# Refining a minibinder against ACC deaminase

The target was 1-aminocyclopropane-1-carboxylate (ACC) deaminase from Verrucomicrobiota.

Target sequence: MKRSVCSFFDLENAPLIVQPIALPELKDHQVSLDVVRDDLFHPMIAGNKWWKLKHALIHAEKEGIPRLVTFGGAYSNHILAVAAAGHLFGFETVGIIRGEESRKLNPVLSQARDWGMRLEGISRESYRQKNNSDYLEQLKLDWSLCLIIPQGGSSSFAVQGTCEMTARLQGQYDHFCCSVGTGGTMAGMVLGATSNTEVQGFSALKNGDFLVSEIHRLLKGYEVSDRHWSIQTEFHMGGYARSNAALRSFCEHFQASQKLDLDLVYTGKMFFGILELVRRGFYKKGAKIAAWHTGNAHGEACARSGRYSLEKI

Starting binder sequence: MSFLIDLFEEFRDAYEEFKGDDYFDPNFKNYFSKFLKDMEKAFDNGDEEEFYEAMLDLLDLLY

The two are predicted to dock like this:
């Protein structure tokens, strides 16, 4: 049965799932940490992907646009979310996938196809044209009556949605924390924050200083002079996708005590970093922290591809 | 270009460490390797835009 996006949107105006964290170091330093459980948002669509897509989907429905065309990598949660939207709301979907090797489907792309997405694996050279205006005009001719959703959902709609998500917590926290991949979610969070809330992005990269320039680029054209944000580059645990015994031990204990899953690439490093900053006194006494759990990179993709069930949709 | 060599080396060293690690599935390892080659080619050609594009594509693999 096809759902209206507007009807799904009304259900999605239910409160954000917020989980308080109870740990001795938080009490000892008189700070509070709440986790925004966007990972629990929906079995088919992670909450941060929903917020990035929400207004594009509403626009497509209201304008009678039947087809979504988007770009992404082979393990992109964005691709999976667009495919899920097609399945839930009756859009035709086309995923233009980086790399000819993606024509051999992995679990994420197999699930996207099973949800009805047409997959077009193309060369990396061809994929570079995803921002070229002549290419985009040709794409609109090839897939008439479509809405083109940029890679990672990086559009004005995505900024609008992530800004809205963040704004629901305005005035309640001194710090917003997120893991930083390409920066799109963090950019929207900066826009949705107030001048009284610092947004902290946590880099998984040892050499993550370039992310500052990426956030500036994504915010170009927005009024952000009164916003406070930073990229934390210390908690990379040896570099991208690298880990150590301290991180693994932390994640094991945090997961068991708080009943949520972390990964060793993004979310584990962020929470490790937050608690280390608490122990160092970075956060003033009385500070209230909200940290977004946007999903686990590798584990979520694998779990969803092998155990997807449509019974609850 | 000197900061780009640090980034490239970071991803190369990471791949060399995790390519034998069962935490990551084989398809992820394959795509990572291909994007790493893209980064190397861009670095060798002095093409900063292509280097950043390949790096962002790699970061998007899991996020």
């Amino acid at each position: 049965m096809k759902r209206s996006v507007c009807s799904f949107f009304d259900l999605e105006n239910a409160p954000l799932i917020v989980q308080p964290i109870a740990l001795p170091e938080l009490k000892d330093h008189q700070v509070s940490l709440d986790v925004v459980r966007d990972d629990l948002f929906h079995p088919m669509i992670a909450g941060n992907k929903w917020w990035k897509l929400k207004h594009a989907l509403i626009h497509a429905e209201k304008e009678g646009i039947p087809r979504l065309v988007t770009f992404g990598g082979a393990y992109s949660n964005h691709i999976l979310a667009v495919a899920a939207a097609g399945h839930l709301f009756g859009f035709e979907t086309v995923g233009i996938i980086r790399g000819e090797e993606s024509r051999k489907l992995n679990p994420v792309l197999s699930q996207a196809r099973d949800w009805g997405m047409r997959l077009e694996g193309i060369s990396r050279e061809s994929y570079r044209q995803k921002n070229n205006s002549d290419y985009l005009e040709q794409l609109k001719l090839d897939w008439s009556l479509c809405l083109i959703i940029p890679q990672g959902g990086s559009s004005s709609f995505a900024v609008q949605g992530t800004c809205e998500m963040t704004a629901r917590l305005q005035g309640q926290y001194d710090h917003f924390c997120c893991s930083v991949g390409t920066g799109g979610t963090m950019a929207g969070m900066v826009l949705g924050a107030t001048s009284n809330t610092e947004v902290q992005g946590f880099s998984a990269l040892k050499n993550g200083d370039f992310l500052v320039s990426e956030i500036h680029r994504l915010l170009k054209g927005y009024e952000v002079s009164d916003r406070h944000w930073s990229i934390q580059t210390e908690f990379h645990m040896g570099g991208y996708a690298r880990s150590n015994a301290a991180l693994r031990s932390f994640c094991e204990h945090f997961q068991a005590s708080q009943k949520l899953d972390l990964d060793l690439v993004y979310t584990g490093k962020m929470f490790f970093g937050i608690l280390e900053l608490v122990r160092r006194g970075f956060y003033k006494k009385g500070a209230k922290i909200a940290a977004w759990h946007t999903g686990n990179a590798h584990g979520e993709a694998c779990a969803r591809s092998g155990r997807y069930s449509l019974e609850k949709i | 270009m000197s900061f780009l060599i640090d980034l490239f080396e970071e991803f190369r060293d990471a791949y060399e460490e995790f390519k034998g690690d069962d935490y990551f599935d084989p398809n992820f390892k394959n795509y990572f390797s291909k994007f790493l080659k893209d980064m190397e080619k861009a670095f060798d050609n002095g093409d900063e835009e292509e280097f950043y594009e390949a790096m962002l594509d790699l970061l998007d693999l899991l996020y």

Every structure and outcome here came from computational prediction rather than from an assay.

## Round 1: Y31H and L56E

Binder Y31, in helix 2, lay against target A74, Y75 and E101, while L56, in helix 3, grazed target T182. Compared with the starting design, the first incumbent, Y31H and L56E produced about equivalent predicted binding.

H31 kept only target Y75, and E56 brushed target Q151. The smaller ring apparently sufficed, but neither change was kept.

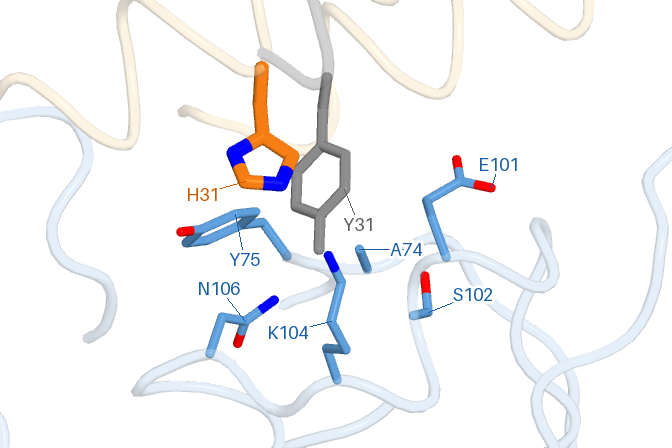
Y31H near target A74, Y75 and E101, with the old side chain gray, the new one orange and target residues blue. Dashes in these pictures mark polar contacts in a single prediction; only those that persist from model to model count as bonds in the text.

## Round 2: D6R and G20T

Binder D6, in helix 1, hydrogen-bonded through its backbone to target N207, and loop residue G20 had no lasting target contact. D6R with G20T made predicted binding no different, so the incumbent stayed.

R6 kept the bond, and T20 found no partner. A backbone bond needs no particular side chain, which may explain why the charge reversal was tolerated here.

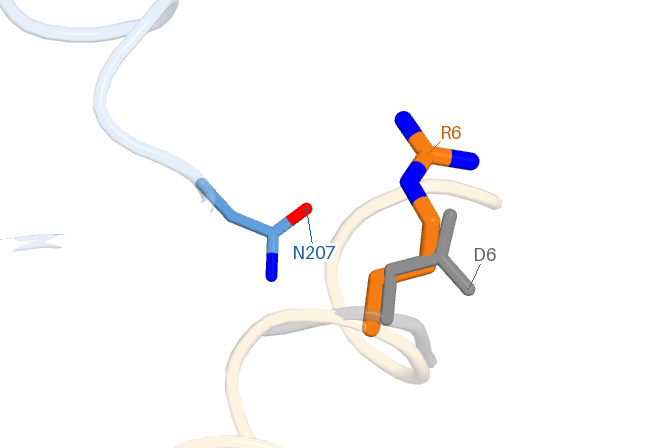
D6R beside target N207.

## Round 3: F35R and E53R

Binder F35, in helix 2, rested on target R98, and E53, in helix 3, formed a salt bridge with target K130. The binder bearing F35R and E53R underperformed the incumbent in the prediction and was dropped.

R35 paired with target E100 and E101, but both new arginines sat near target R98 and R124. Repulsion between positive charges probably outweighed the new salt bridges.

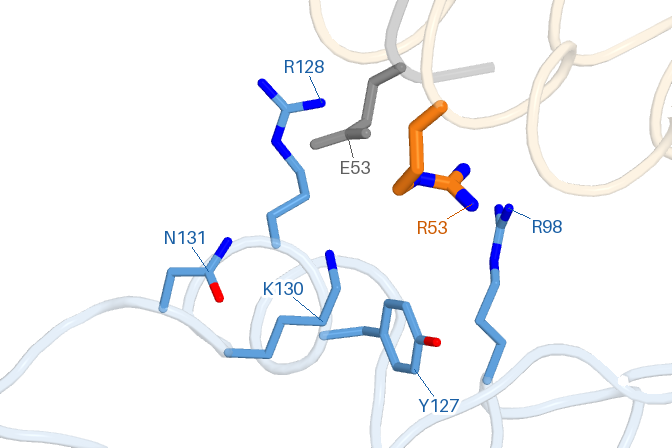
E53R among target R98, R128 and K130.

## Round 4: L56Y and D60Y

In binder helix 3, L56 lightly touched target T182, and D60 skimmed target G73 and S76. With L56Y and D60Y, predicted affinity held steady, and the incumbent remained.

Both rings settled against target T182, and Y60 also met target G152. Binder L59 lost its backbone hydrogen bond to target Y266, perhaps offsetting the added packing.

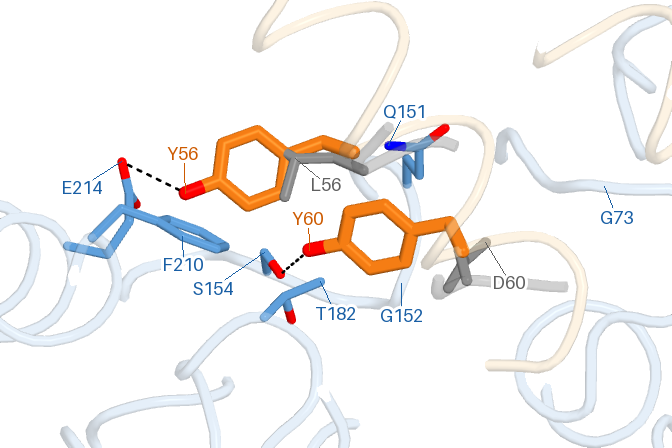
L56Y and D60Y near target G73, G152 and T182.

## Round 5: E10D and D25S

Binder E10, in helix 1, nestled against target L205, K206 and G239, hydrogen-bonding to the target's N207 side chain and its backbone at K206, N207 and Y240. Binder loop residue D25 hydrogen-bonded to target Y75. The modelled grip of the E10D and D25S variant was looser than before, and it was discarded.

D10 kept contact with target K206 and N207 but lost the backbone bonds, while S25 moved to target E300. Aspartate, one carbon shorter, probably could not reach that backbone, though D25S may have contributed.

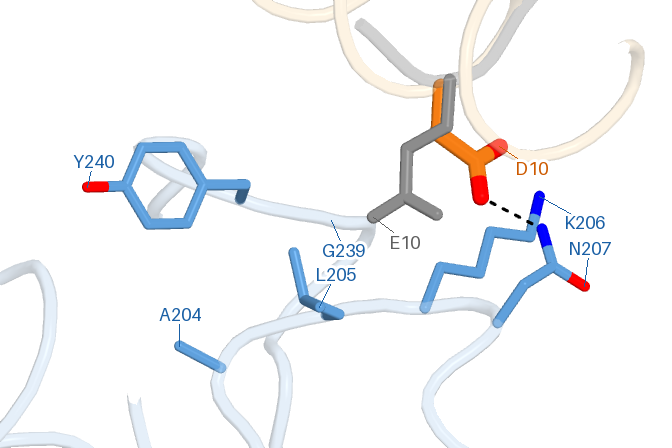
E10D beside target K206, N207 and Y240.

## Round 6: E10S and F11M

Binder E10 held its hydrogen-bond network, and its neighbor F11 leaned on target L205 and Y240. Relative to the incumbent, E10S and F11M produced much looser predicted binding and were rejected.

M11 kept both partners, whereas S10 merely rested against target K206. Losing the network was the likelier cause, although the changes were not tested separately.

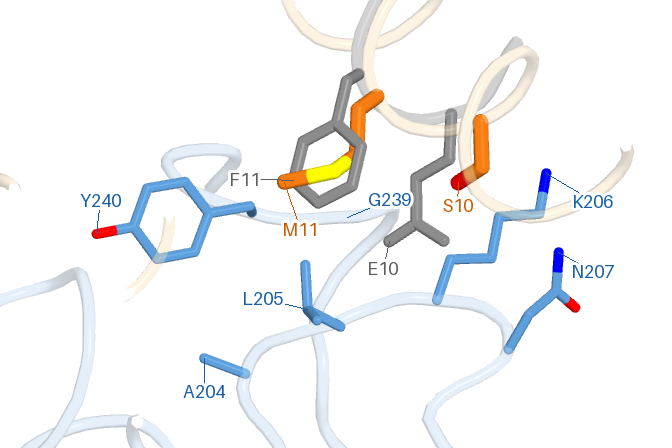
E10S and F11M near target L205, K206, N207 and Y240.

## Round 7: A14Y and L59A

Binder A14, in helix 1, touched target R242. L59, in binder helix 3, lay against target L205 and Y240, its backbone hydrogen-bonded to target Y266. A14Y with L59A made predicted binding far weaker, and the incumbent stayed.

The variant could not be placed reliably, so no contacts explained the loss. Crowding by the tyrosine and a gap left by the leucine were both plausible.

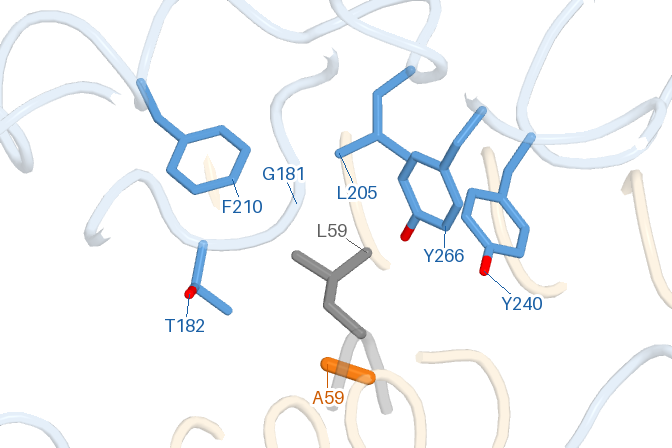
L59A with target L205, Y240 and Y266.

## Round 8: F24I and D25Y

In the binder's first loop, F24 contacted target V265 and D25 hydrogen-bonded to target Y75. The binder bearing F24I and D25Y was predicted to perform like the incumbent and was not adopted.

Both new residues grazed target Y308, and the binder shifted. Target Y240 lost packing from binder F32 and L58 but gained it from binder E10 and L62, an exchange that may have balanced out.

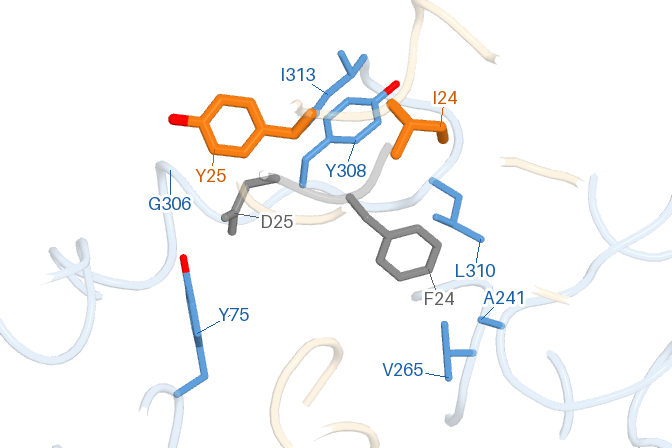
F24I and D25Y near target Y75, V265 and Y308.

## Round 9: N30D and E53Q

Binder N30, in helix 2, had no steady partner, while E53 paired with target K130. When the binder carried N30D and E53Q, its expected affinity stayed level, leaving the incumbent in place.

D30 remained unengaged, and Q53 only brushed target K130, N131 and Q151. The salt bridge therefore seemed dispensable when a neutral side chain replaced the acid.

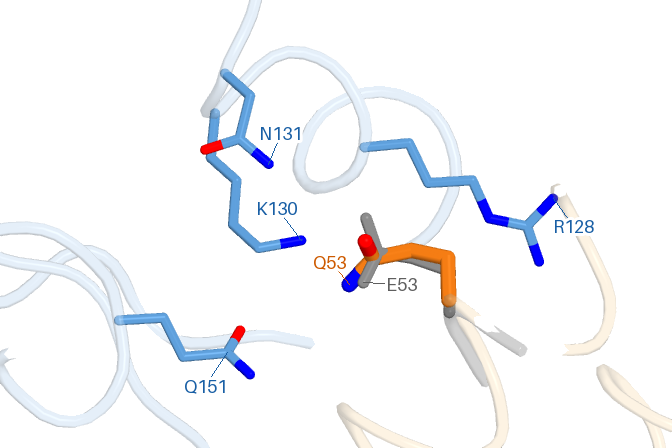
E53Q near target K130, N131 and Q151.

## Round 10: E50D and L59A

In binder helix 3, E50 formed a salt bridge with target R128, and L59 sat against target L205 and Y240. With E50D and L59A, the computed grip was looser than before, and both were dropped.

D50 preserved the bridge. A59 kept its backbone bond to target Y266 but lost its hydrophobic packing, the probable source of the decline.

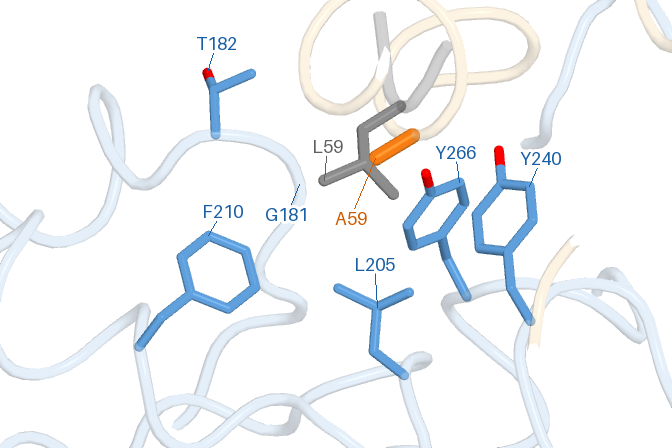
L59A near target L205, Y240 and Y266.

## Round 11: E10K and N30L

Binder E10 bonded to the target backbone at K206, N207 and Y240, whereas binder N30 made no persistent contact. Against the incumbent, E10K and N30L produced far looser predicted binding and were set aside.

No reliable arrangement of the complex emerged to show why. Lysine's charged tip cannot accept hydrogen bonds as glutamate does, so a broken network would fit rounds 5 and 6.

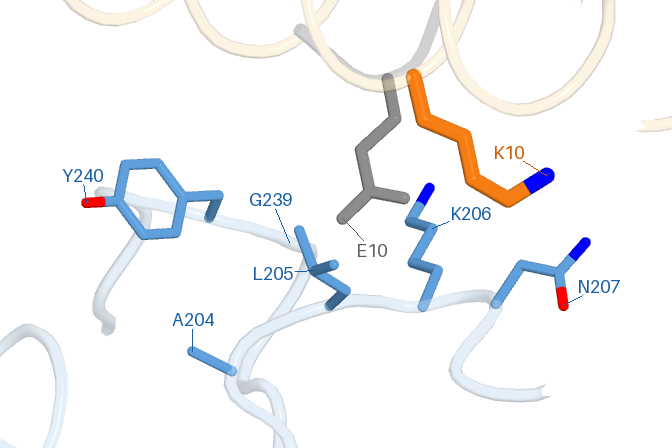
E10K with target K206, N207 and Y240.

## Round 12: D13E and S33L

Binder D13, in helix 1, scarcely reached target R242, and S33, in helix 2, had no regular partner. D13E with S33L made predicted binding stronger, and this variant became the incumbent.

E13 formed a salt bridge with target R242, while L33 stayed off the interface. Binder Y31 gained a hydrogen bond to target N106, and binder L59 lost its packing against target L205. Glutamate's extra reach was the likeliest benefit, though an indirect effect of helix-favoring leucine remained possible.

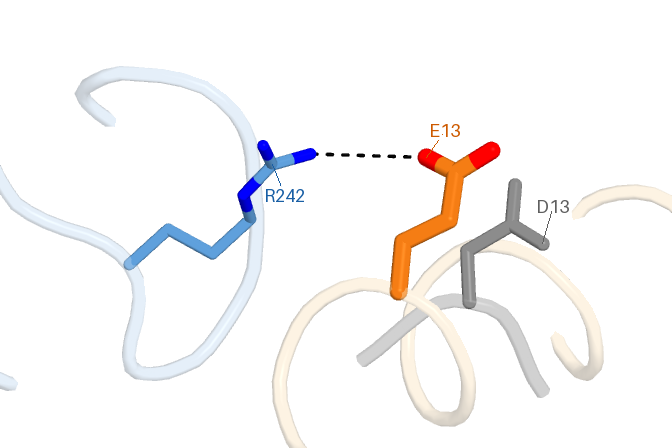
D13E beside target R242.

## Round 13: D38A and Y63E

Binder D38, in helix 2, formed salt bridges with target R98 and R124. The binder's last residue, Y63, lay against target G181 and Y266 and hydrogen-bonded to the target's S179 backbone and, through its own backbone, to target K49. The binder bearing D38A and Y63E was predicted to underperform the incumbent and was not kept.

A38 lost both bridges. E63 stayed against target Y266 but traded its hydrogen bonds for ones from its backbone to target N77 and N296. Either change could have caused the decline.

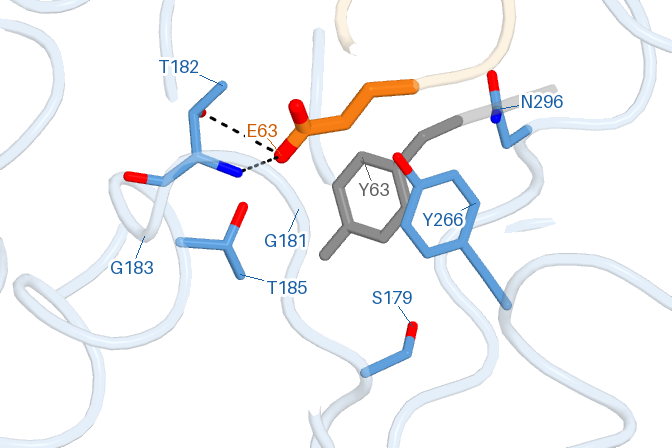
Y63E among target S179, T182, Y266 and N296.

## Round 14: F28Y and E53D

Binder F28, in helix 2, had no stable contact. Binder E53 touched target R98, paired with target K130 and hydrogen-bonded to target Q151. Once the binder carried F28Y and E53D, its predicted affinity rose, and both joined the incumbent.

Y28 brushed target Y240, A241 and V265, while D53 kept the salt bridge and met target Y127. Binder N27, Y31 and D38 also gained packing. Several small adjustments may have added up, with neither change earning sole credit.

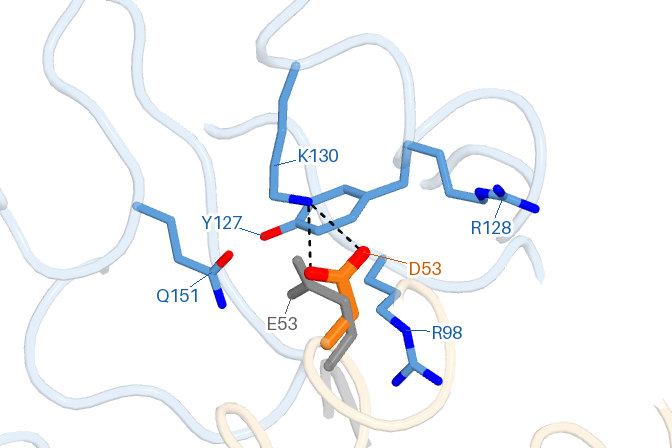
E53D near target R98, Y127, K130 and Q151.

## Round 15: D6R and Y63M

The backbone of binder D6 bonded to target N207, while binder Y63 bonded to the target's S179 backbone and rested on target Y266. The predicted grip of the D6R and Y63M variant was far looser than before, so the incumbent stayed.

R6 added a bond to target N207. M63 lost the S179 bond, although its backbone engaged target K49 and N77. Elsewhere, binder Y31 lost its bond to target N106, and binder E49 its bridge to target R128. D6R had been tolerated in round 2, which cast suspicion on Y63M or the combination.

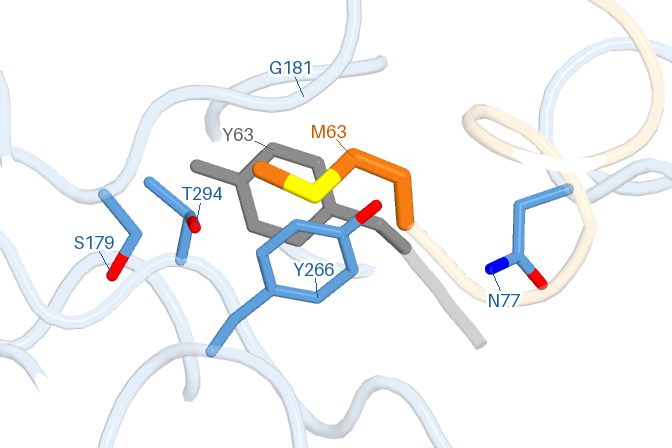
Y63M among target N77, S179, G181 and Y266.

## Round 16: L62A and Y63M

In the binder's tail, L62 contacted target D263, V265 and Y266, and Y63 engaged target S179 and Y266. Compared with the incumbent, L62A and Y63M produced roughly equivalent predicted binding and were not retained.

A62 and M63 formed backbone-to-backbone hydrogen bonds with target Y75 and A297, respectively, and M63 took over the contact with target V265. The smaller alanine may have let the tail resettle, so the cost of losing tyrosine seemed to depend on context.

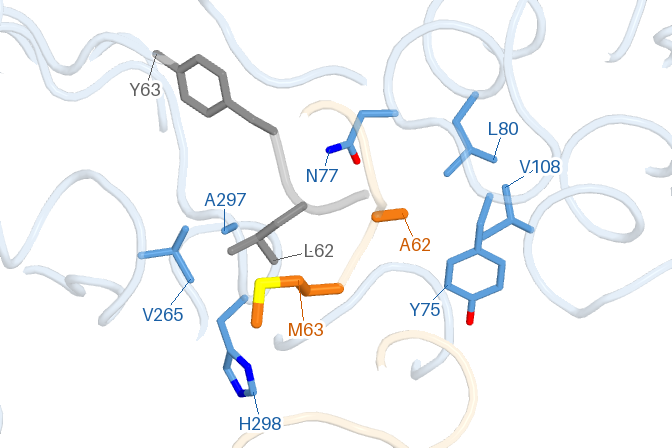
L62A and Y63M near target Y75, V265 and A297, with the old binder overlaid on the new pose.

## Round 17: L56Y and L59M

Binder L56 rested on target T182, and binder L59 on target Y240, with its backbone bonded to target Y266. L56Y with L59M made predicted binding weaker, and neither was kept.

Y56 still met target T182, but the backbone bond of M59 switched to target Y240. The binder shifted, and its A14, F18 and Y23 lost interactions with target R242, A241 and L264, respectively. Since L56Y had been tolerated in round 4, methionine's different shape was the likelier cause.

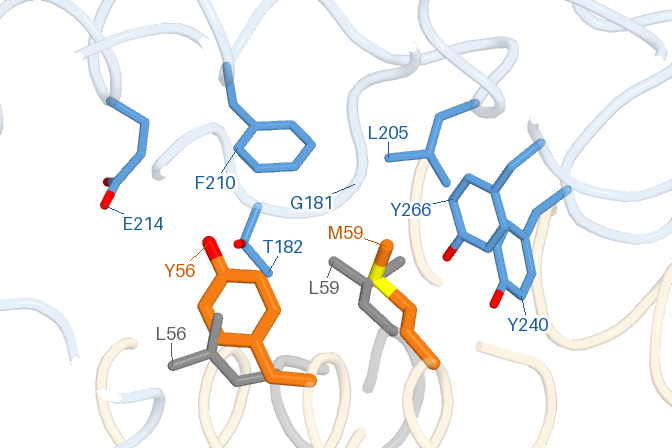
L56Y and L59M near target T182, Y240 and Y266.

## The final design and what the predictions favored

The best design came from round 14 and carried D13E, F28Y, S33L and E53D. Its predicted binding was far better than the start's, with a confidently modelled interface.

Final binder sequence: MSFLIDLFEEFREAYEEFKGDDYFDPNYKNYFLKFLKDMEKAFDNGDEEEFYDAMLDLLDLLY

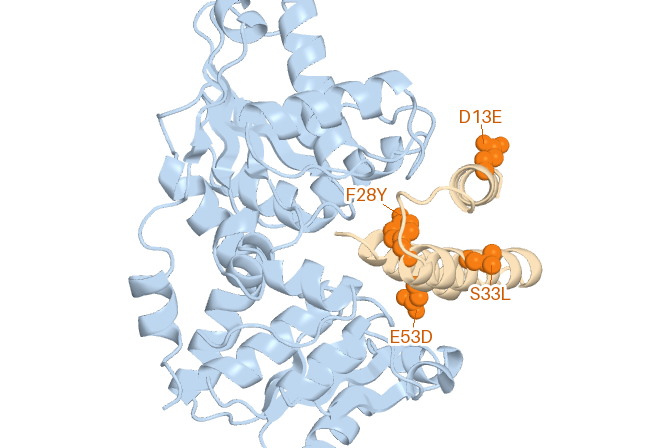
The final complex, with the target pale blue, the binder pale orange and side chains that differ from the start as orange spheres.

The predictions most consistently favored glutamate at binder position 10, long enough to hydrogen-bond to the target backbone at K206, N207 and Y240. They also favored leucine at 59, which joined binder F11, F32 and L58 around target Y240. Every variant replacing E10 or L59 fared worse, although each carried a second change.

Acidic side chains suited the target's basic patches: binder E13 and E17 faced target R242, while binder D38, D47, E49, E50, D53 and D57 faced the cluster of target R98, R124, R128 and K130. Tyrosine was the safer choice at binder position 63, with methionine tolerated only alongside L62A. Binder positions 24, 31 and 60 appeared more forgiving.

The predictions argued against shortening binder E10 or reversing its charge, shrinking or reshaping binder L59, and placing positive side chains beside target R98 and R124.